# Shaping a nanobody interface with BolA

The target is the cell division protein BolA from Gammaproteobacteria. Its site for this binder, a nanobody (VHH), spans a helical surface, a neighboring strand and the adjoining loops.

Target sequence: MSNRVAMIQQRLEKLSPIKIELVDASADHAGHAQAGGAGHFFLTIVSEHFAGKNPVQRHQLVYQTLGDLMQSEIHALSIKAFTPDEYQTTED

Starting nanobody: QLQLVESGGGLVQAGGSLRLSCTASGSVAAQGWFRQGPGKEREFVAYIQIEEGEPYYADSVKGRFTISRDNAKNTLYLQMNSLKSEDTAVYYCAALALLGNFKLVWGKGTRVTVSS

Folding the sequences together gives this model.
């Protein structure tokens, strides 16, 4: 587990997630990932904090929760943000 | 301050197509489109993250609208095909500003009218 993954996961606990799946895809972008030391990540996160929010607001909440990590550690972040109800109904 | 300028709206017959553009004056984390039809609340249409993001679409436009981005021009596009009268609305570009703690910024809107 990279230090970046641990930092991101720890920050996201503020959203009381029932699930975090974080994939560090920086090796798949090795030529690009070295251009600033920042990495590429794919995030699936399930939290009641997303209830009542459209996709833009959900992504905004994630970005704001990550704060300065979005500038120092994360070059790109692909987000799938669900409520618990949505996640159970979107199985497969 | 980040500014978003939309263009490409107009009058089109049902079944037709339009392409909307939105140019951002600064760095953004993500961009998208919303719309507000007559007497309705502003609703989500489509959204894309700047890097490595899979686009998101409202169910009502899936398969008919395609969102894309030209990163070199800092410009967001919405290709709208198979237009219906229900698509009549003012379309607003939206972005999450990279500076200013991901503040949600809106354009002034471009009107799309779909005639039957």
């Amino acid at each position: 587990m990279s230090n970046r993954v641990a930092m991101i996961q720890q920050r996201l606990e503020k959203l009381s997630p029932i699930k975090i799946e974080l994939v560090d895809a920086s090796a798949d972008h090795a030529g690009h990932a070295q251009a600033g030391g920042a990495g590429h990540f794919f995030l699936t996160i399930v939290s009641e904090h997303f209830a009542g929010k459209n996709p833009v607001q959900r992504h905004q909440l994630v970005y704001q929760t990550l704060g300065d990590l979005m500038q120092s550690e994360i070059h790109a972040l692909s987000i799938k943000a669900f409520t618990p109800d949505e996640y159970q109904t979107t199985e497969d | 301050q980040l500014q978003l300028v939309e263009s490409g709206g107009g009058l089109v017959q049902a079944g037709g197509s339009l392409r909307l553009s939105c140019t951002a004056s600064g760095s953004v984390a993500a961009q998208g489109w919303f719309r507000q039809g007559p007497g309705k609340e502003r609703e989500f249409v489509a959204y894309i993250q700047i890097e490595e993001g899979e686009p998101y679409y409202a169910d009502s436009v899936k398969g008919r609208f395609t969102i894309s981005r030209d990163n070199a021009k800092n410009t967001l596009y919405l290709q709208m095909n198979s237009l219906k009268s229900e698509d009549t609305a003012v379309y607003y570009c939206a972005a999450l500003a990279l500076l200013g703690n991901f503040k949600l910024v809106w354009g002034k809107g471009t009107r799309v009218t779909v005639s039957s």

Numbering is sequential along each chain and follows no antibody scheme. On BolA, the helical surface includes Pro55, Val56, His59, Gln60, Tyr63, Gln64 and Met70, while His75 leads into the strand running from Ala76 to Ile79.

Every structure and outcome here is computed, and none is measured in an experiment. Each mutant carries one or more changes to the nanobody and is compared with the baseline, the best design so far.

## Between the helix and the strand

What does F102Y, which adds a hydroxyl in the nanobody's third binding loop, do?

Prediction: Predicted binding is essentially unchanged, so Phe102 stays. Either ring rests against target Tyr63, Gln64 and Met70, and the residue's backbone hydrogen-bonds to target Gln60. The hydroxyl finds no partner.

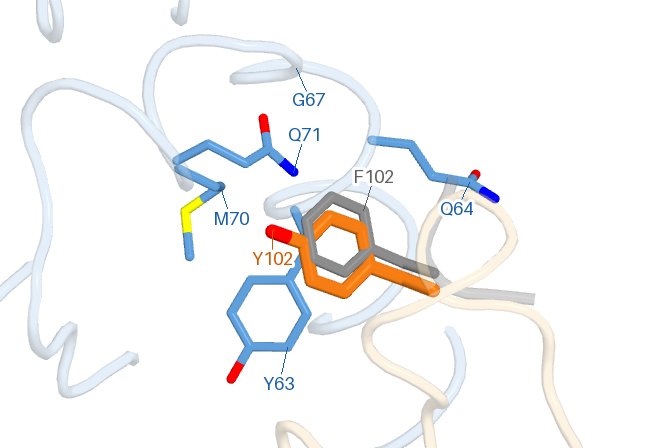
F102Y near target Tyr63, Gln64 and Met70, with the old side chain gray, the new one orange and target residues blue. The close-ups each come from a single predicted structure, whose polar contacts are dashed; the description keeps to bonds found in a majority of the models.

What if Q49M replaces an amide with a nonpolar side chain at the start of the second binding loop?

Prediction: Predicted affinity falls, and the change is dropped. Binder Gln49 hydrogen-bonds to target Tyr63 and the backbone of Leu77 and Ile79, linking helix and strand. Methionine only lies against target Leu77 and Ser78, so the lost polar links probably account for the cost.

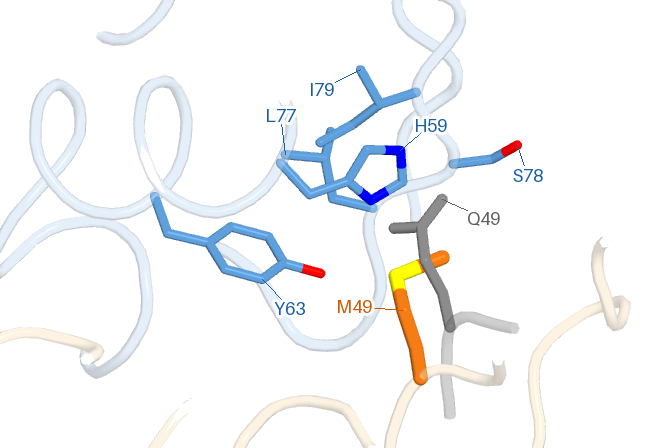
Q49M with target His59, Tyr63, Leu77, Ser78 and Ile79.

How does E52T, a shorter and uncharged residue in the same loop, fare?

Prediction: The modelled interaction gets stronger, and this mutant becomes the baseline. Binder Glu52 touches target Ala76 and hydrogen-bonds to target His29 and, through its backbone, Ser78. Threonine only grazes the strand. Binder Glu54 now bonds to Ser78, while binder Gln49 loses its contacts with target His59, Ser78 and Ile79. These exchanges do not clearly explain the gain.

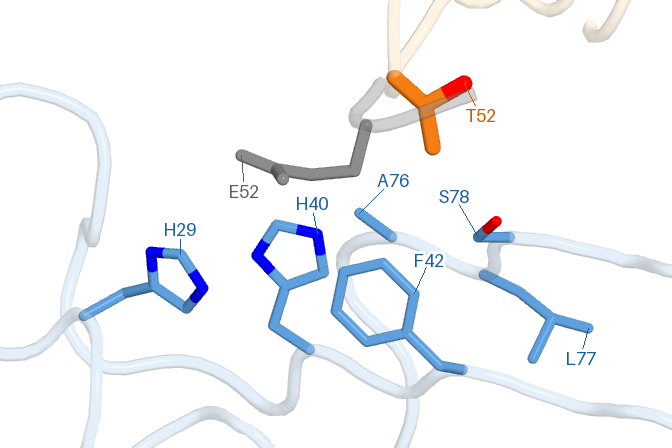
E52T with target His29, Ala76, Leu77 and Ser78.

Does the extra bulk of A29L, in the first binding loop, matter?

Prediction: Predicted affinity stays about level, and Ala29 remains. Leucine presses against target Tyr63, which alanine only brushes. Packing also increases elsewhere, including binder Leu104 against target Val56, but more contact brings no evident benefit here.

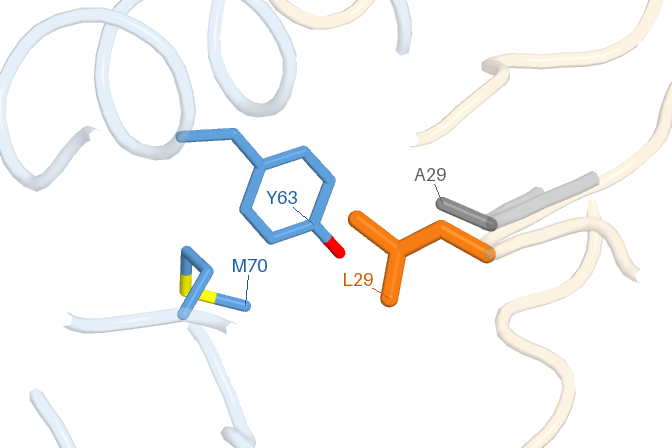
A29L beside target Tyr63 and Met70.

What happens when A29L is paired with Q49H?

Prediction: The pair is computed to be unfavorable and is set aside. Binder Leu29 again meets target Tyr63. Histidine at 49 keeps the hydrogen bond to Tyr63 but loses glutamine's bond to the target Leu77 backbone. Since A29L alone is neutral, Q49H is the likely cause, perhaps because a rigid ring cannot link helix and strand as the amide does.

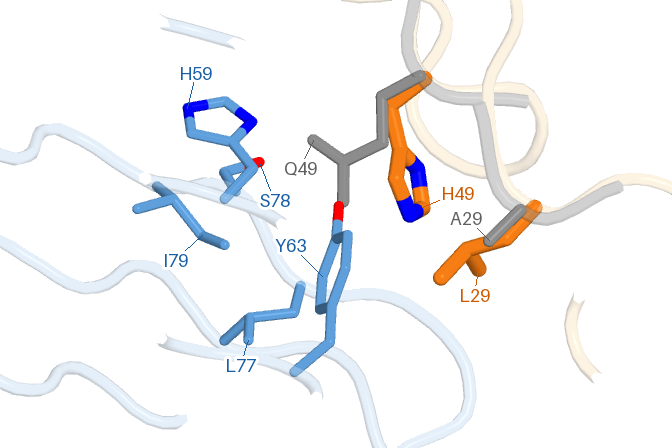
Q49H and A29L with target His59, Tyr63 and Leu77.

What comes of shrinking side chains in and just after the second loop, with E51S and Y56N?

Prediction: The modelled interaction is about as strong as before, so neither change is kept. Serine touches target Ala76 as glutamate does. Binder Tyr56 lies against target His59 and bonds to the backbone of target Ile79, whereas asparagine has no lasting contact. Those tyrosine contacts may be dispensable, unless E51S offsets their loss.

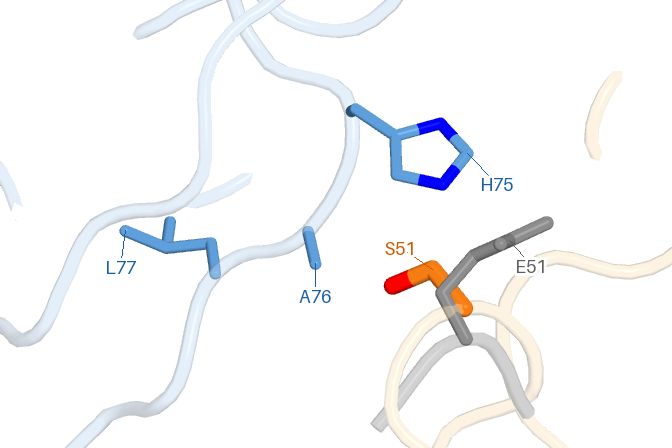
E51S next to target His75, Ala76 and Leu77.

How does the shorter amide of Q49N do alongside L104Q, in the third loop?

Prediction: Predicted binding is reduced, and the baseline stands. Binder Asn49 preserves the hydrogen bonds to target Tyr63 and the Leu77 backbone but gives up glutamine's packing against Tyr63. Binder position 104 only skims the helix with either residue. This mutant cannot show which change is responsible.

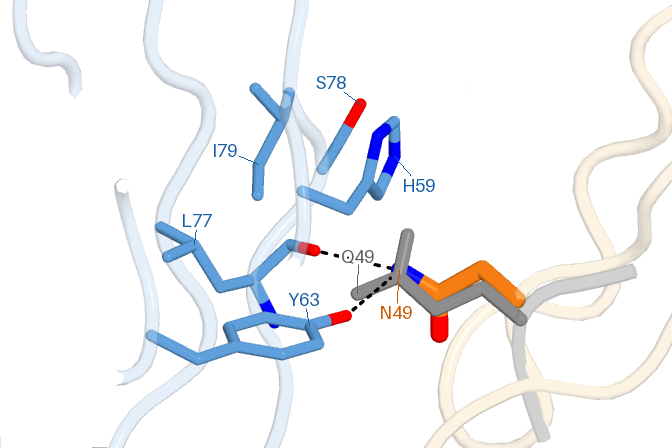
Q49N with target His59, Tyr63 and Leu77.

## The face of the helix

What is the effect of Y47Q, which trades a framework ring for an amide?

Prediction: Predicted affinity hardly moves, and the change is not adopted. Binder Tyr47 contacts target Val56 and His59 and hydrogen-bonds to the histidine. Glutamine instead sits against target Pro55 and Val56 and bonds to the Val56 backbone, while binder Leu96 gains contact with His59. The trade appears even.

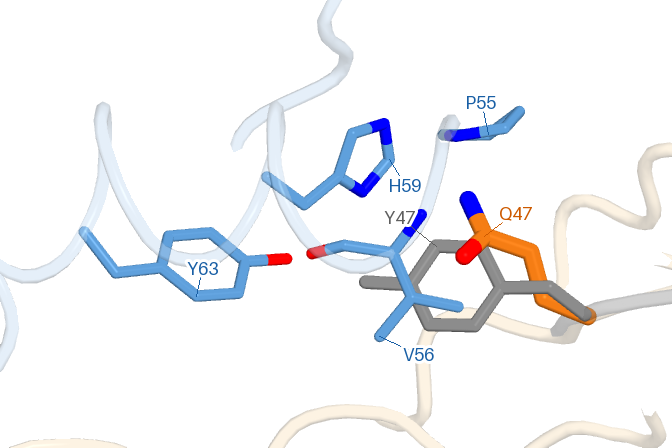
Y47Q with target Pro55, Val56 and His59.

How does F102Y behave on the baseline carrying Thr52?

Prediction: It is computed to be neutral, leaving Phe102 in place. Tyrosine retains phenylalanine's contacts with the helical surface and adds a hydrogen bond to target Gln71. Such a bond may yield little if it merely replaces bonds to water.

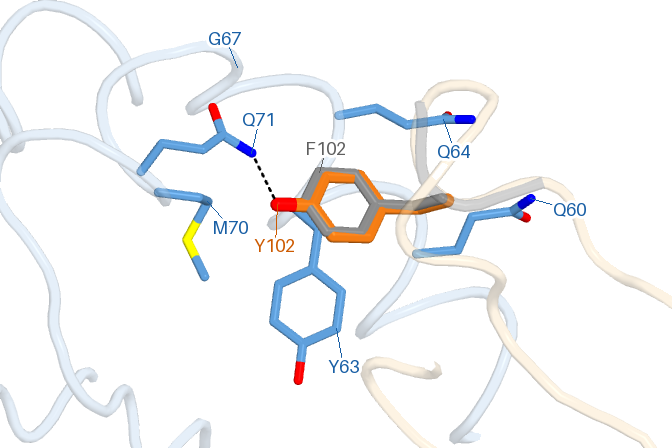
F102Y with target Tyr63, Gln64, Met70 and Gln71.

What if F102Y comes with L96R, which puts a charge at the base of the third loop?

Prediction: The modelled interaction gets weaker, and the pair is discarded. Binder Leu96 normally nestles against target Val56, Gln60 and Tyr63. The mutant docks differently, with Arg96 forming a salt bridge to target Glu13 and contacting target Pro17 through Ile20, while binder Tyr102 only brushes Ile20. F102Y alone is neutral on this baseline, so the likely cause is a long, charged side chain that fits poorly against the helix.

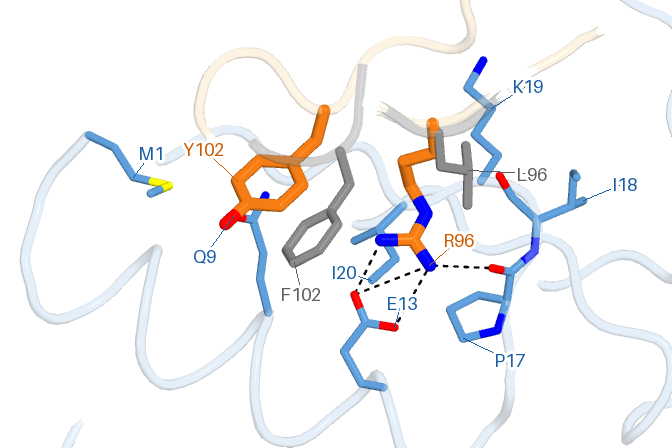
L96R and F102Y near target Glu13, Pro17, Ile18, Lys19 and Ile20, with the old binder laid onto the new pose.

## Around target Tyr63 and His75

What does Q49N do together with E51R, a charge reversal in the second loop?

Prediction: Predicted affinity rises, and both changes enter the baseline. Binder Asn49 keeps the bonds to target Tyr63 and the Leu77 backbone. Binder Arg51 still touches target Ala76 and adds a hydrogen bond to the target His75 backbone, while binder Leu96 gains contact with target His59. Arginine's reach is a plausible reason, although neither change is tested alone.

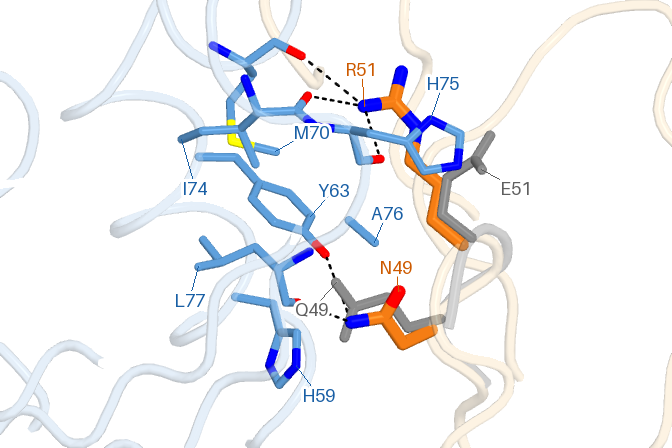
Q49N and E51R with target Tyr63, His75, Ala76 and Leu77.

With binder Asn49 and Arg51 in place, what does F102Y do?

Prediction: Here predicted binding is reduced, so phenylalanine stays. Tyrosine keeps the ring's packing and bonds to target Gln71, just as it does on the previous baseline. The contacts do not explain the different outcome.

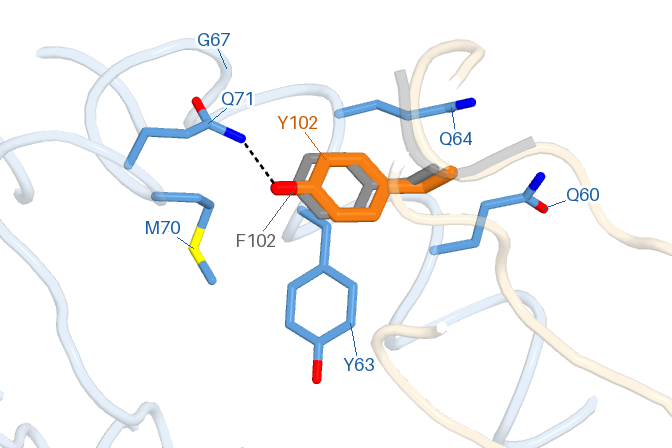
F102Y among target Gln60, Tyr63, Gln64, Met70 and Gln71.

And if F102Y is combined with A30T, in the first loop?

Prediction: The combination is computed to be unfavorable and is not carried forward. Binder Ala30 has no stable contact, whereas threonine leans on target Tyr63. Binder Tyr102 again reaches target Gln71, and binder Phe44 loses touch with target Val56. F102Y alone is unfavorable on this baseline, so the result says little about A30T.

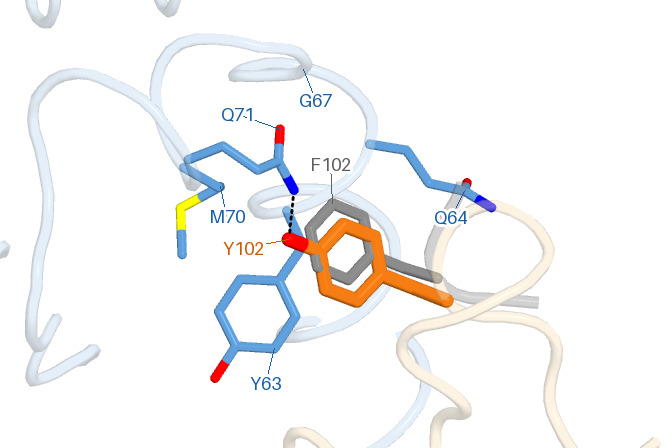
F102Y beside target Tyr63, Met70 and Gln71.

How does the long, charged side chain of N49R fare?

Prediction: Predicted affinity falls sharply, and Asn49 is retained. Arginine still bonds to the target Leu77 backbone, but it lies across Tyr63, Ser78 and Ile79 without asparagine's hydrogen bond to Tyr63. Binder Arg51, Thr52 and Leu96 lose their packing against target Ala76, Ser78 and His59, respectively. This suggests that arginine is too large here and displaces its neighbors.

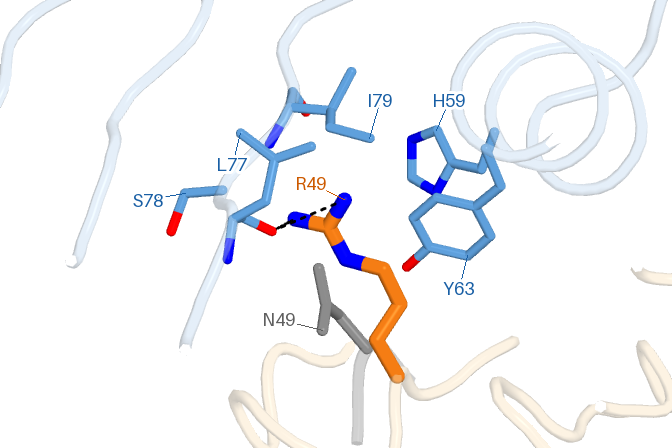
N49R with target Tyr63, Leu77, Ser78 and Ile79.

## Around target Val56 and His59

What follows from placing threonines in the first loop with V28T and A30T?

Prediction: Predicted binding is about the same, and the baseline holds. Binder position 28 makes no persistent contact either way. Unlike alanine, binder Thr30 hydrogen-bonds to target His59 and Tyr63. Meanwhile, binder Tyr56 trades its bond to target Ile79 for contact with Pro55, and binder Glu54 stops packing against target Ser78. Gains and losses may cancel.

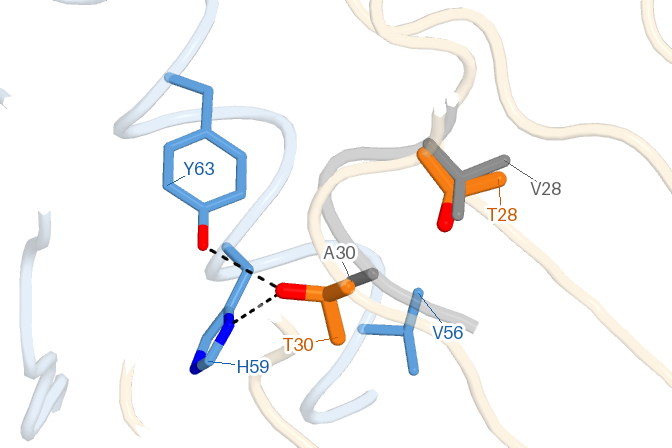
A30T and V28T with target Val56, His59 and Tyr63.

What does the polar change L104Q do by itself?

Prediction: The modelled interaction holds steady, and Leu104 stays. Both side chains only graze target Val56 and Gln60, as expected of a tolerant position at the rim.

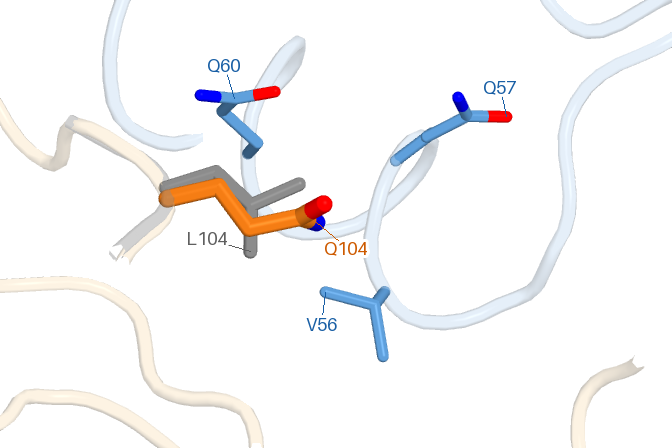
L104Q near target Val56, Gln57 and Gln60.

What happens when A30T and Y47Q are made together?

Prediction: Predicted binding is improved, and this mutant becomes the baseline. Binder Thr30 adds hydrogen bonds to target His59 and Tyr63. Where binder Tyr47 rests against target Val56 and His59, glutamine contacts Pro55 and Val56 and bonds to His59 and the Val56 backbone. Binder Tyr56 again shifts from target Ile79 to Pro55. The changes may cooperate around His59, but neither is tested alone on this baseline.

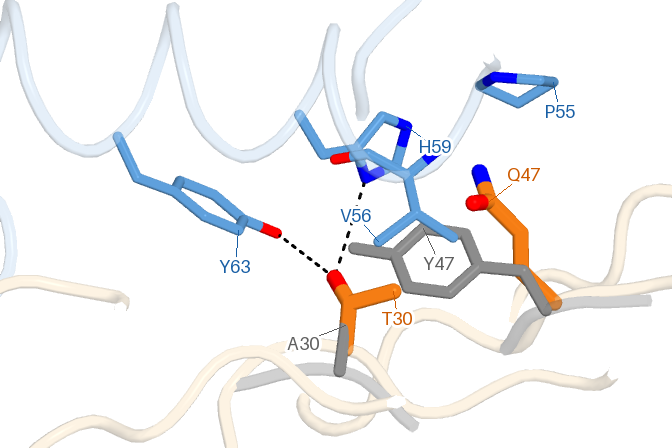
Y47Q and A30T with target Pro55, Val56, His59 and Tyr63.

## The whole interface

The best design carries A30T, Y47Q, Q49N, E51R and E52T. Its predicted binding is far better than that of the starting nanobody, and its interface is modelled with confidence.

Best design: QLQLVESGGGLVQAGGSLRLSCTASGSVATQGWFRQGPGKEREFVAQINIRTGEPYYADSVKGRFTISRDNAKNTLYLQMNSLKSEDTAVYYCAALALLGNFKLVWGKGTRVTVSS

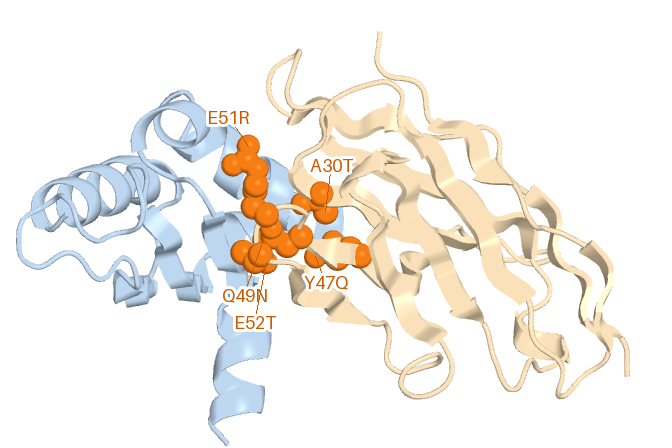
The whole complex, with BolA pale blue, the nanobody pale orange and the side chains that differ from the start as orange spheres.

Over BolA's helical surface, the predictions favor nonpolar cover. Binder Leu96 lies against target Val56, His59, Gln60 and Tyr63, and binder Phe102 against target Tyr63, Gln64 and Met70. The nanobody's Phe34 and Phe44 cover the start of the helix, while its backbone at 101 and 102 bonds to target Gln64 and Gln60. Beside this cover, uncharged polar side chains are favored as a pair: binder Thr30 and Gln47, both bonding to target His59.

Along the strand, the predictions favor an amide at binder position 49 that bonds to the target Leu77 backbone. Asparagine there is favorable together with Arg51, which reaches target His75, but not when introduced with Gln104. At binder position 52, threonine is preferred to glutamate.

The predictions argue against methionine, histidine and especially arginine at binder position 49, and against arginine at 96. Tyrosine at 102 is neutral at best, and neither extra bulk at 29 nor a polar residue at 104 offers a computed gain.